# Mutating a helical minibinder against a TetR family regulator

The target was a TetR family transcriptional regulator from Pseudovibrio.

Target sequence: MLLRDKRAVKSRSALIEAGLAELPVNPTASLTEIAEIAGIGRATLYRHFASREALIEEILAVSFDDLVNALMPMENENLRGKKAMLRAVELMMPLANKLRFLSTFWVEGERVLSKDPRYAMMENETILAIEQAKQDGDIRKDMPTRWVMNTYDMLIFTAWDMNARGEASIEEVTRLLTTTFFEGVSPKS

Starting binder, 66 residues: SSLRERLIALYRSLSFDEKVRLARETGPGGPFTKLIEGAAEAVAYLERKAPSSPAAAEFLRRLRAM

In silico complex, binder last:
């Protein structure tokens, strides 16, 4: 890789990193404000990203790649139902700082990422895990699978945000998510 | 085993690349979203996609061999 190419990769990565860190806490940050945070000049900024939307779309793509890669170990583990759902949470939580962007920009994410076949594949995996968990008695059968899937997703987003803000450790948000999803928030005897 | 159980088992046996290919060819809301409605609905969806989806056709062929 040429030296000039290494500088271009470094500048692009700096803009992505700055946007990833800033936009969840300041969603109205302008493209030029993000470039200033990254230490990148205006001309260099526009060579990489024509718009704020283009930067957000690239960060979504990078964050989604990170999510997919984090889950790849499960391909060889042959887990089912509840165990598969818990394992996915375990693999995703250490990356909360990177993955919270997906929760903050979920609407844009669905528009952009729905074109990636891996998105549909991950939905299929989640649906099948929930169906298996119902068969195994770990999830009640009378709840619609789409509701269960959306609840699971939203609790993951909550866990990512809490950890990223420093409100709880990875271990604690994993415990809170797991308890809330499978048992609820009401006390039990 | 039931049609639902065979559908799930066969899908789970696919490699990552096979799962991605099936998703690409059948699109968002593919056959496993239809499984919520029932196993017969998921199969019917795959049958509709098979003429234009080699992955759907192969999945059905393997399913019928089970």
């Amino acid at each position: 890789m040429l030296l000039r190419d290494k500088r271009a990769v470094k500048s692009r990565s700096a803009l992505i990193e700055a946007g990833l860190a800033e936009l969840p806490v300041n969603p109205t940050a302008s493209l030029t404000e993000i470039a200033e945070i990254a230490g990148i000049g205006r001309a260099t900024l526009y060579r990489h990203f024509a718009s704020r939307e283009a930067l957000i779309e690239e960060i979504l793509a990078v964050s989604f790649d990170d999510l997919v890669n984090a889950l790849m170990p499960m391909e060889n583990e042959n887990l089912r139902g509840k165990k598969a759902m818990l394992r996915a949470v375990e693999l995703m939580m250490p990356l909360a700082n990177k993955l919270r962007f997906l929760s903050t920009f979920w609407v844009e994410g669905e528009r952009v990422l729905s074109k990636d076949p891996r998105y549909a594949m991950m939905e299929n995996e989640t649906i099948l895990a929930i169906e298996q968990a119902k068969q195994d008695g770990d999830i009640r059968k009378d709840m619609p699978t789409r509701w269960v899937m959306n609840t699971y997703d939203m609790l993951i987003f909550t866990a990512w945000d809490m950890n990223a803000r420093g409100e709880a450790s990875i271990e604690e948000v994993t415990r809170l998510l797991t308890t809330t999803f499978f048992e609820g928030v009401s006390p039990k005897s | 085993s039931s049609l639902r159980e065979r559908l799930i088992a066969l899908y789970r046996s696919l490699s990552f690349d096979e799962k991605v290919r099936l998703a690409r060819e059948t699109g968002p809301g593919g056959p496993f979203t239809k499984l919520i409605e029932g196993a017969a609905e998921a199969v019917a969806y795959l049958e509709r996609k098979a003429p234009s989806s080699p992955a759907a056709a192969e999945f059905l062929r393997r399913l019928r061999a089970m």

The site centered on target residues P117 to Q132, a helical stretch mixing nonpolar side chains (M121, I127, L128) with polar and acidic ones (N124, E125, E131). Binder helix 1 lay against E125, L128 and E131, helix 2 covered P117 and M121 and reached E75, and helix 3 met N124 and I127.

All structures and binding effects described here were computed, not measured. Each design was made from, and compared with, the best one so far, called the parent. Mutated residues belong to the binder, and the partners they touch belong to the target.

## Design 1: I8N, R12E, F32Q

I8 rested on L128 and Q132, and F32 on N124 and L128. R12 formed a salt bridge with E125 and a hydrogen bond to the L79 backbone. Predicted binding was weaker, and the parent stayed. No reliable pose emerged. Polar amides may have covered L128 poorly, or the new glutamate may have repelled E125.

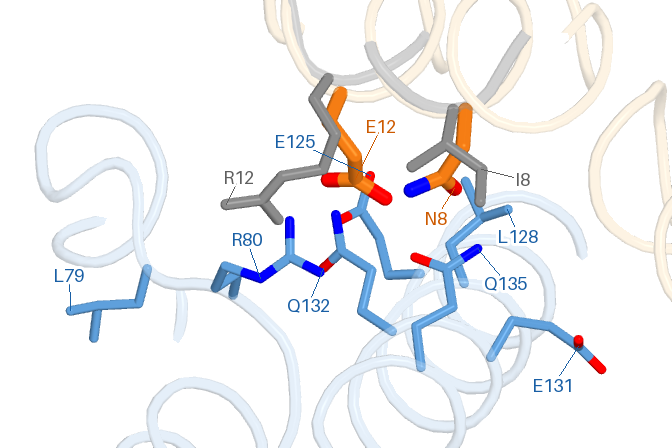
R12E and I8N laid onto the parent's pose near E125, L128 and Q132, with old side chains gray, new ones orange and target residues blue. Throughout, dashed lines are the polar contacts of just the one model drawn; the text follows the consensus of the predictions, so the two can differ.

## Design 2: F16Y, I36F

F16 lay against V68, M72, E75, R118 and M121, while I36 touched I127 and T145. Predicted affinity was essentially unchanged, and neither mutation was kept. Y16 lost V68 and R118, whereas F36 added R146. Either both larger side chains were tolerated or their effects cancelled.

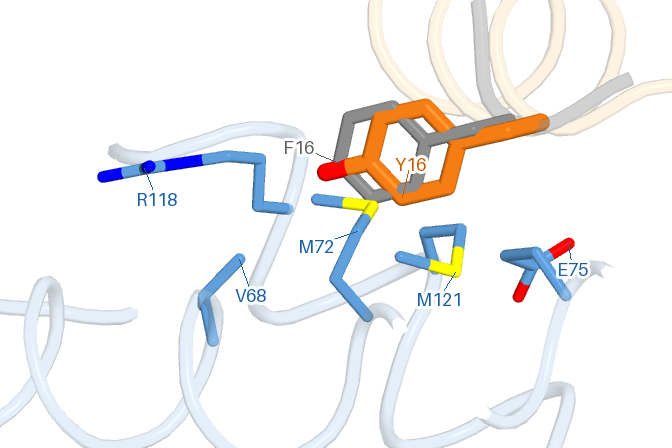
F16Y beside target V68, M72, E75, R118 and M121.

## Design 3: F16L, A23L

Both mutations fell in helix 2, where F16 occupied the patch around M72 and A23 touched P117 and M121. The pair was computed to be unfavorable and was dropped. The binder could not be placed with confidence, so lost aromatic packing at position 16 is only a possible cause.

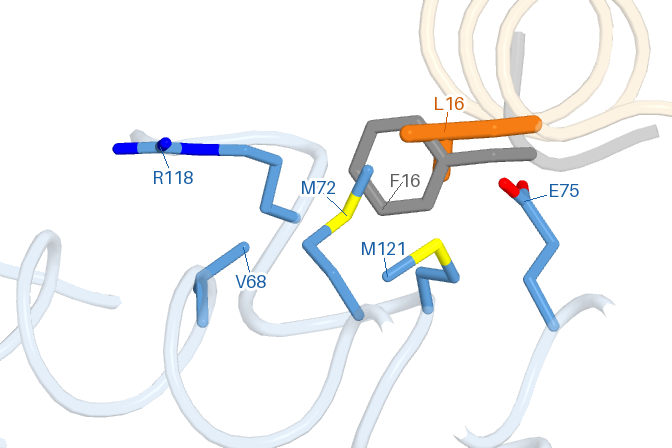
F16L near target M72, E75 and M121.

## Design 4: A23F

A23 offered only a methyl group to P117 and M121. With phenylalanine there, predicted affinity increased, and this design became the parent. The ring kept those partners and added A120 and N124, while binder F32 and T33 gained backbone hydrogen bonds to N124. It probably filled space that alanine had left open, outweighing contacts lost elsewhere.

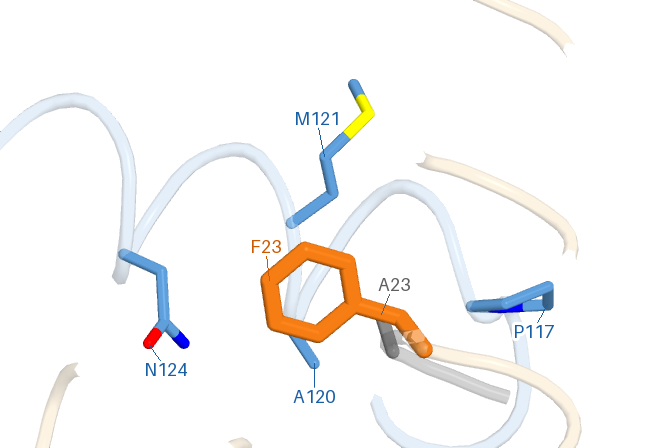
A23F among target P117, A120, M121 and N124.

## Design 5: R4A, K19R, F23L

R4 formed a salt bridge with E131, K19 paired with E75 and E125, and F23 covered the patch around A120. Predicted binding was much weaker, so the parent stood. There was no dependable pose to inspect, but removing a charge pair and shrinking the ring could both have contributed.

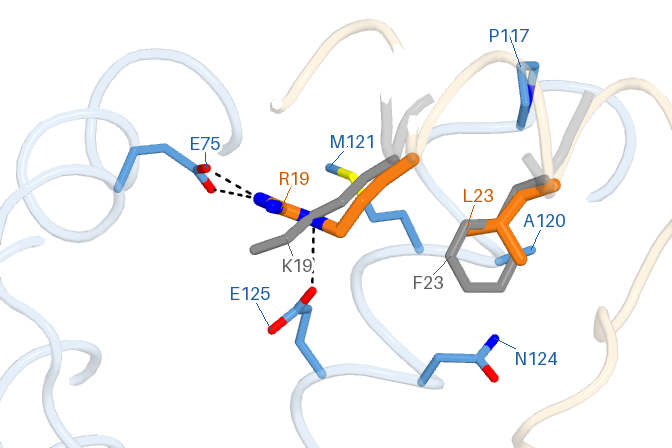
F23L and K19R with target E75, A120, M121 and E125.

## Design 6: P28E

P28, in the loop between helices 2 and 3, only grazed A120. Glutamate was predicted to weaken binding greatly and was rejected. The binder's placement became uncertain. Proline restricts the backbone, so its value may have lain in shaping the loop.

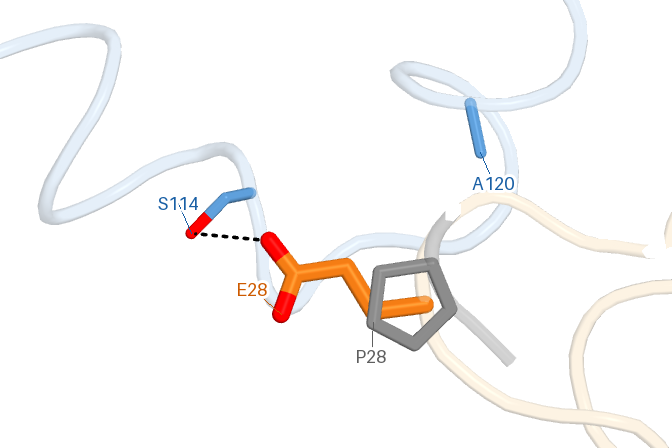
P28E near target S114 and A120.

## Design 7: R12T, F16Y

R12 engaged E125 and the L79 backbone, and F16 still sat in the patch around M72. Predicted affinity increased sharply, making this the new parent. T12 had no stable partner, and Y16 retained just M72, E75 and M121. These contacts do not explain the gain, and neither mutation can be credited alone.

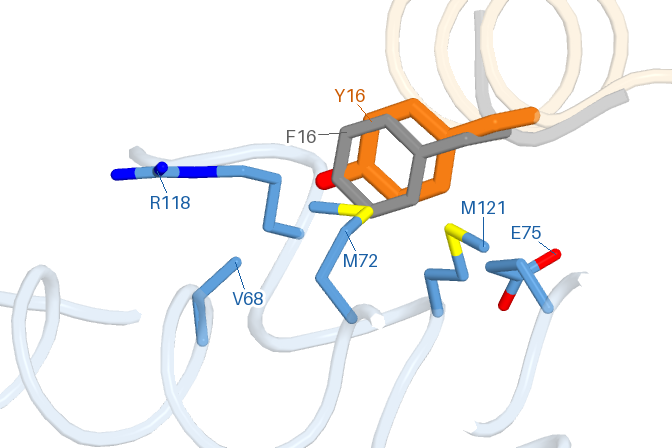
F16Y with target M72, E75, R118 and M121.

## Design 8: I8K, F23G, I36T

I8 touched L128, F23 spanned the surface from P117 to N124, and I36 met I127 and T145. The combination was computed to be highly unfavorable and was discarded. No convincing complex formed in the model, plausibly because all three contacting helices lost nonpolar packing at once.

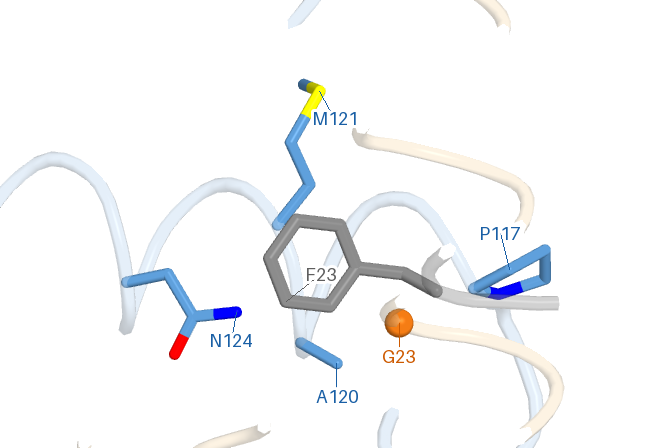
F23G beside target P117, A120, M121 and N124.

## Design 9: T12V, F23M, G30R

T12 lacked a lasting contact, F23 lay over A120 and M121, and G30 in the loop brushed N124. Predicted affinity decreased steeply, leaving the parent in place. The pose was unresolved. Flexible methionine may have replaced the flat ring poorly, or arginine may have strained the loop.

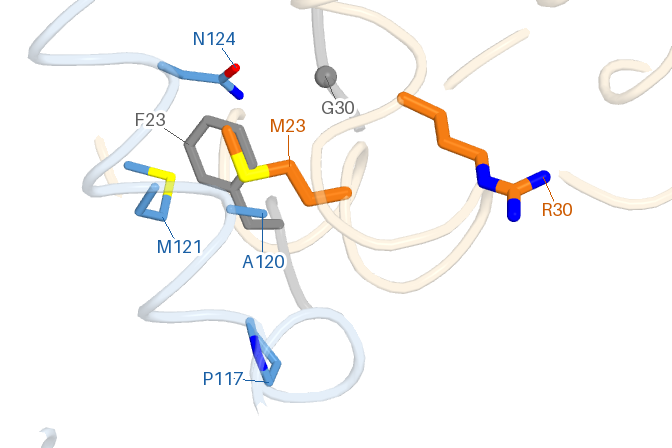
F23M and G30R near target A120, M121 and N124.

## Design 10: Y16W

Y16 contacted M72, E75 and M121. Tryptophan made predicted binding much weaker, and the design was set aside. W16 added L71 and a backbone hydrogen bond to E75, but binder K19 lost its salt bridge to E75 and F32 left L128. The bigger ring may have shifted the binder at the expense of other contacts.

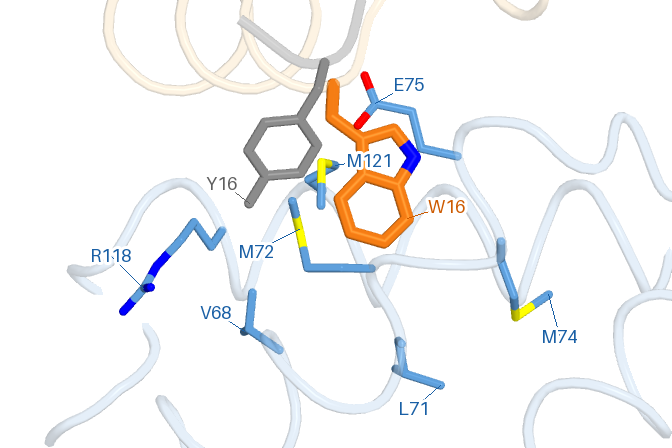
Y16W among target L71, M72, E75 and M121.

## Design 11: L3E, Y16W, K34A

Neither L3 nor K34 touched the target consistently, while Y16 lay on M72, E75 and M121. Together the mutations were predicted to strengthen binding, and all three were carried forward. W16 touched only E75 and M121. Elsewhere T12 gained a hydrogen bond to Q132, V20 reached M121 and F32 reached I127, although helix 2 lost packing on P117.

Designs 10 and 11 differed only by L3E and K34A, so one or both accounted for the reversal. They presumably acted indirectly, perhaps through helix stability or overall charge.

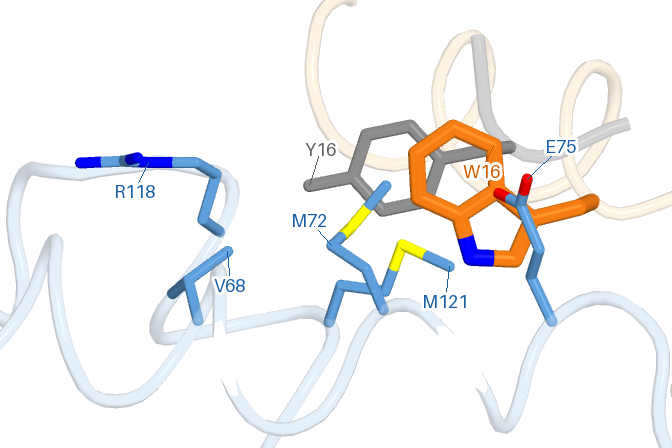
Y16W shown with target V68, M72, E75, R118 and M121.

## Design 12: I8M, T12V

In the new parent, I8 lay against L128, E131 and Q135, and T12 hydrogen-bonded to Q132. Predicted affinity decreased greatly, and neither change was retained. M8 added Q132, but V12 merely skimmed the target, and binder T33 lost its bond to E123. Valine resembles threonine in size but lacks the hydroxyl, a likely cost, though methionine may share the blame.

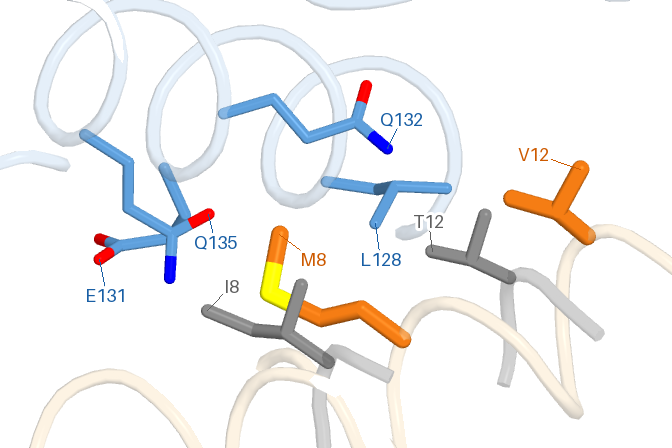
I8M and T12V facing target L128, E131, Q132 and Q135.

## Design 13: E5A, Y11R, F23L

E5 scarcely reached Q135, Y11 hydrogen-bonded to E125 and leaned on L128, and F23 covered A120, M121 and N124. This set was computed to be strongly unfavorable and was not kept. It gave no trustworthy pose, possibly because two aromatic rings were removed together.

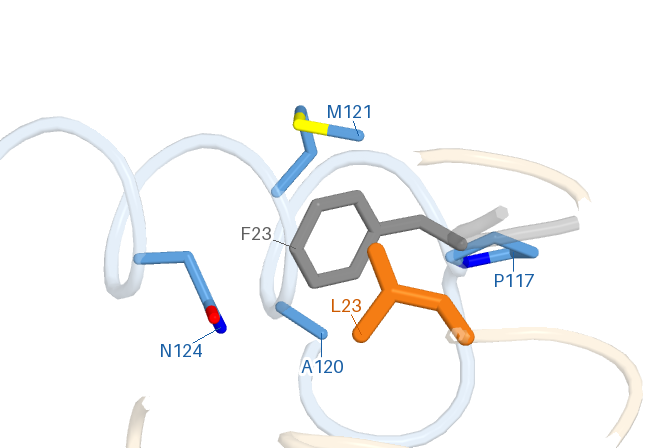
F23L near target P117, A120, M121 and N124.

## Design 14: F23L

Here the ring lying on A120, M121 and N124 was the only thing replaced. Predicted binding was far weaker, so F23 stayed. Leucine held A120 and M121 but missed N124, and binder Y11 lost its contacts with E125 and L128. Nonpolar character alone was apparently insufficient: the ring's reach may have helped seat helix 1 as well.

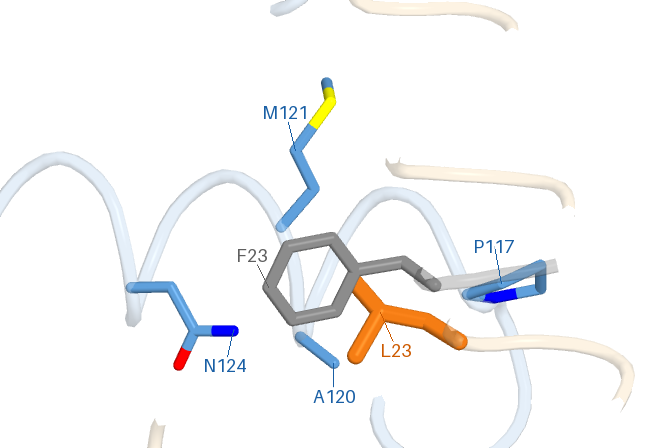
F23L against target A120, M121 and N124.

## Design 15: R4N

R4, near the start of helix 1, paired with E131. Asparagine was predicted to weaken binding severely, and arginine was retained. No pose was well defined. A short, neutral side chain cannot form that salt bridge, which suggests that the charge pair helped anchor the helix.

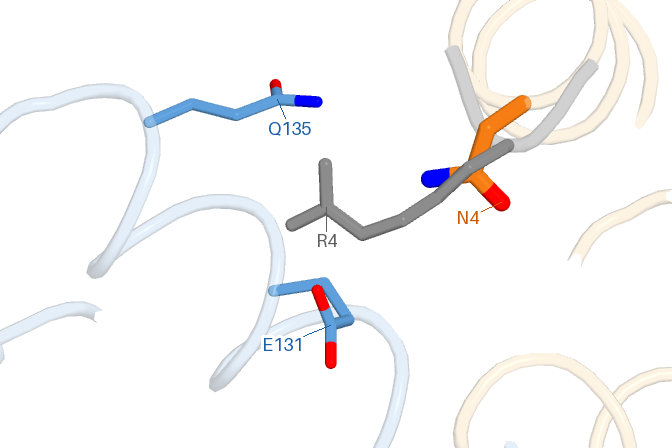
R4N beside target E131 and Q135.

## Design 16: G29W

G29 in the loop made a backbone hydrogen bond to N124. A large decrease in predicted affinity followed, and the parent was unchanged. W29 found no lasting partner, while binder T12, F32 and T33 lost hydrogen bonds to Q132, N124 and E123, respectively. Glycine probably allowed a loop shape that tryptophan could not adopt.

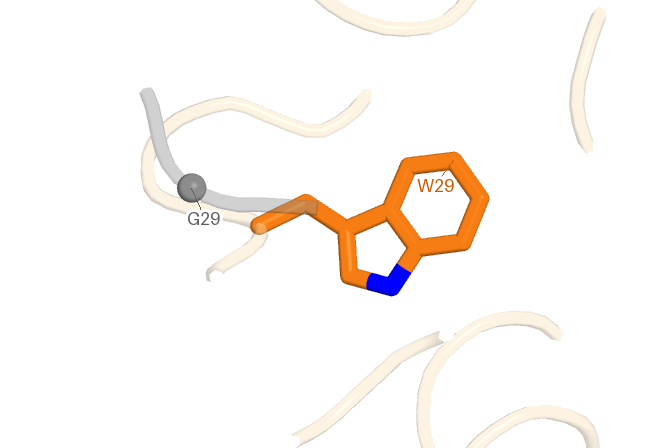
G29W, with no target residue close enough to be drawn.

## Design 17: F23Y, P28S, L35V

F23 sat on A120, M121 and N124, P28 lightly touched S114 and A120, and L35 rested against E131. Predicted binding was much weaker, and the design was dropped. Y23 gained a hydrogen bond to N124, but binder G29 and F32 lost theirs, and V35 fell out of steady contact. The new hydroxyl may have competed for N124, although the other mutations could also be responsible.

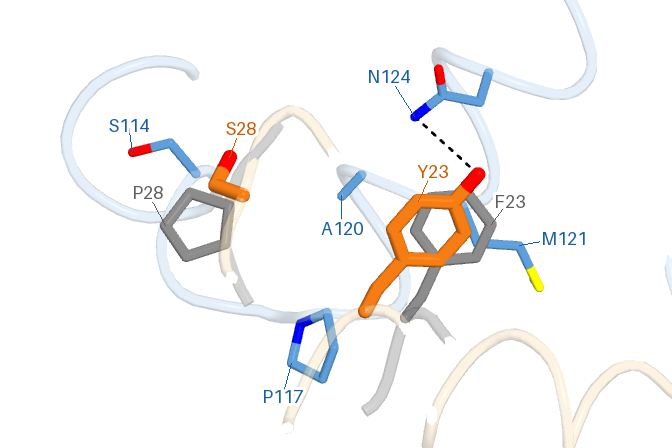
F23Y and P28S near target S114, A120, M121 and N124.

## The final design

Design 11 was the best overall, carrying L3E, R12T, F16W, A23F and K34A. Its modelled interface was confident, and its predicted binding was far stronger than that of the starting binder.

Final sequence: SSERERLIALYTSLSWDEKVRLFRETGPGGPFTALIEGAAEAVAYLERKAPSSPAAAEFLRRLRAM

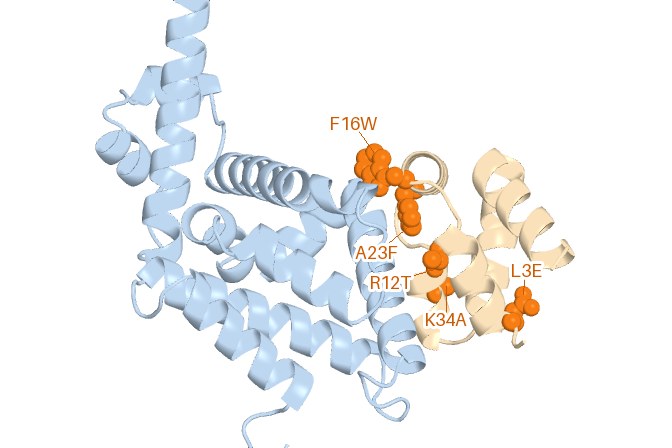
The final complex, with the target pale blue, the binder pale orange and side chains that differ from the start as orange spheres.

## What this target wants from a binder

The predictions favor phenylalanine at binder position 23, over target A120, M121 and N124, where it outperformed both alanine and leucine in single mutations. They also favor arginine at position 4, opposite E131. Binder Y11 and K19 engaged E125, while nonpolar I8, F32 and I36 covered the surface around I127 and L128, though these positions were changed only in combinations.

At position 12, the favored design had a small hydroxyl side chain bonded to Q132. Position 16 accommodated an aromatic ring against E75 and M121, but tryptophan was computed to be favorable only alongside L3E and K34A.

The predictions argue for preserving P28 and G29, along with the hydrogen bonds from the loop and helix 3 to N124. They disfavor bulk at position 29, a smaller side chain at 23, loss of the charge at 4, and swapping several nonpolar contacts for polar ones. An added contact was no guarantee of stronger predicted binding when others were lost in exchange.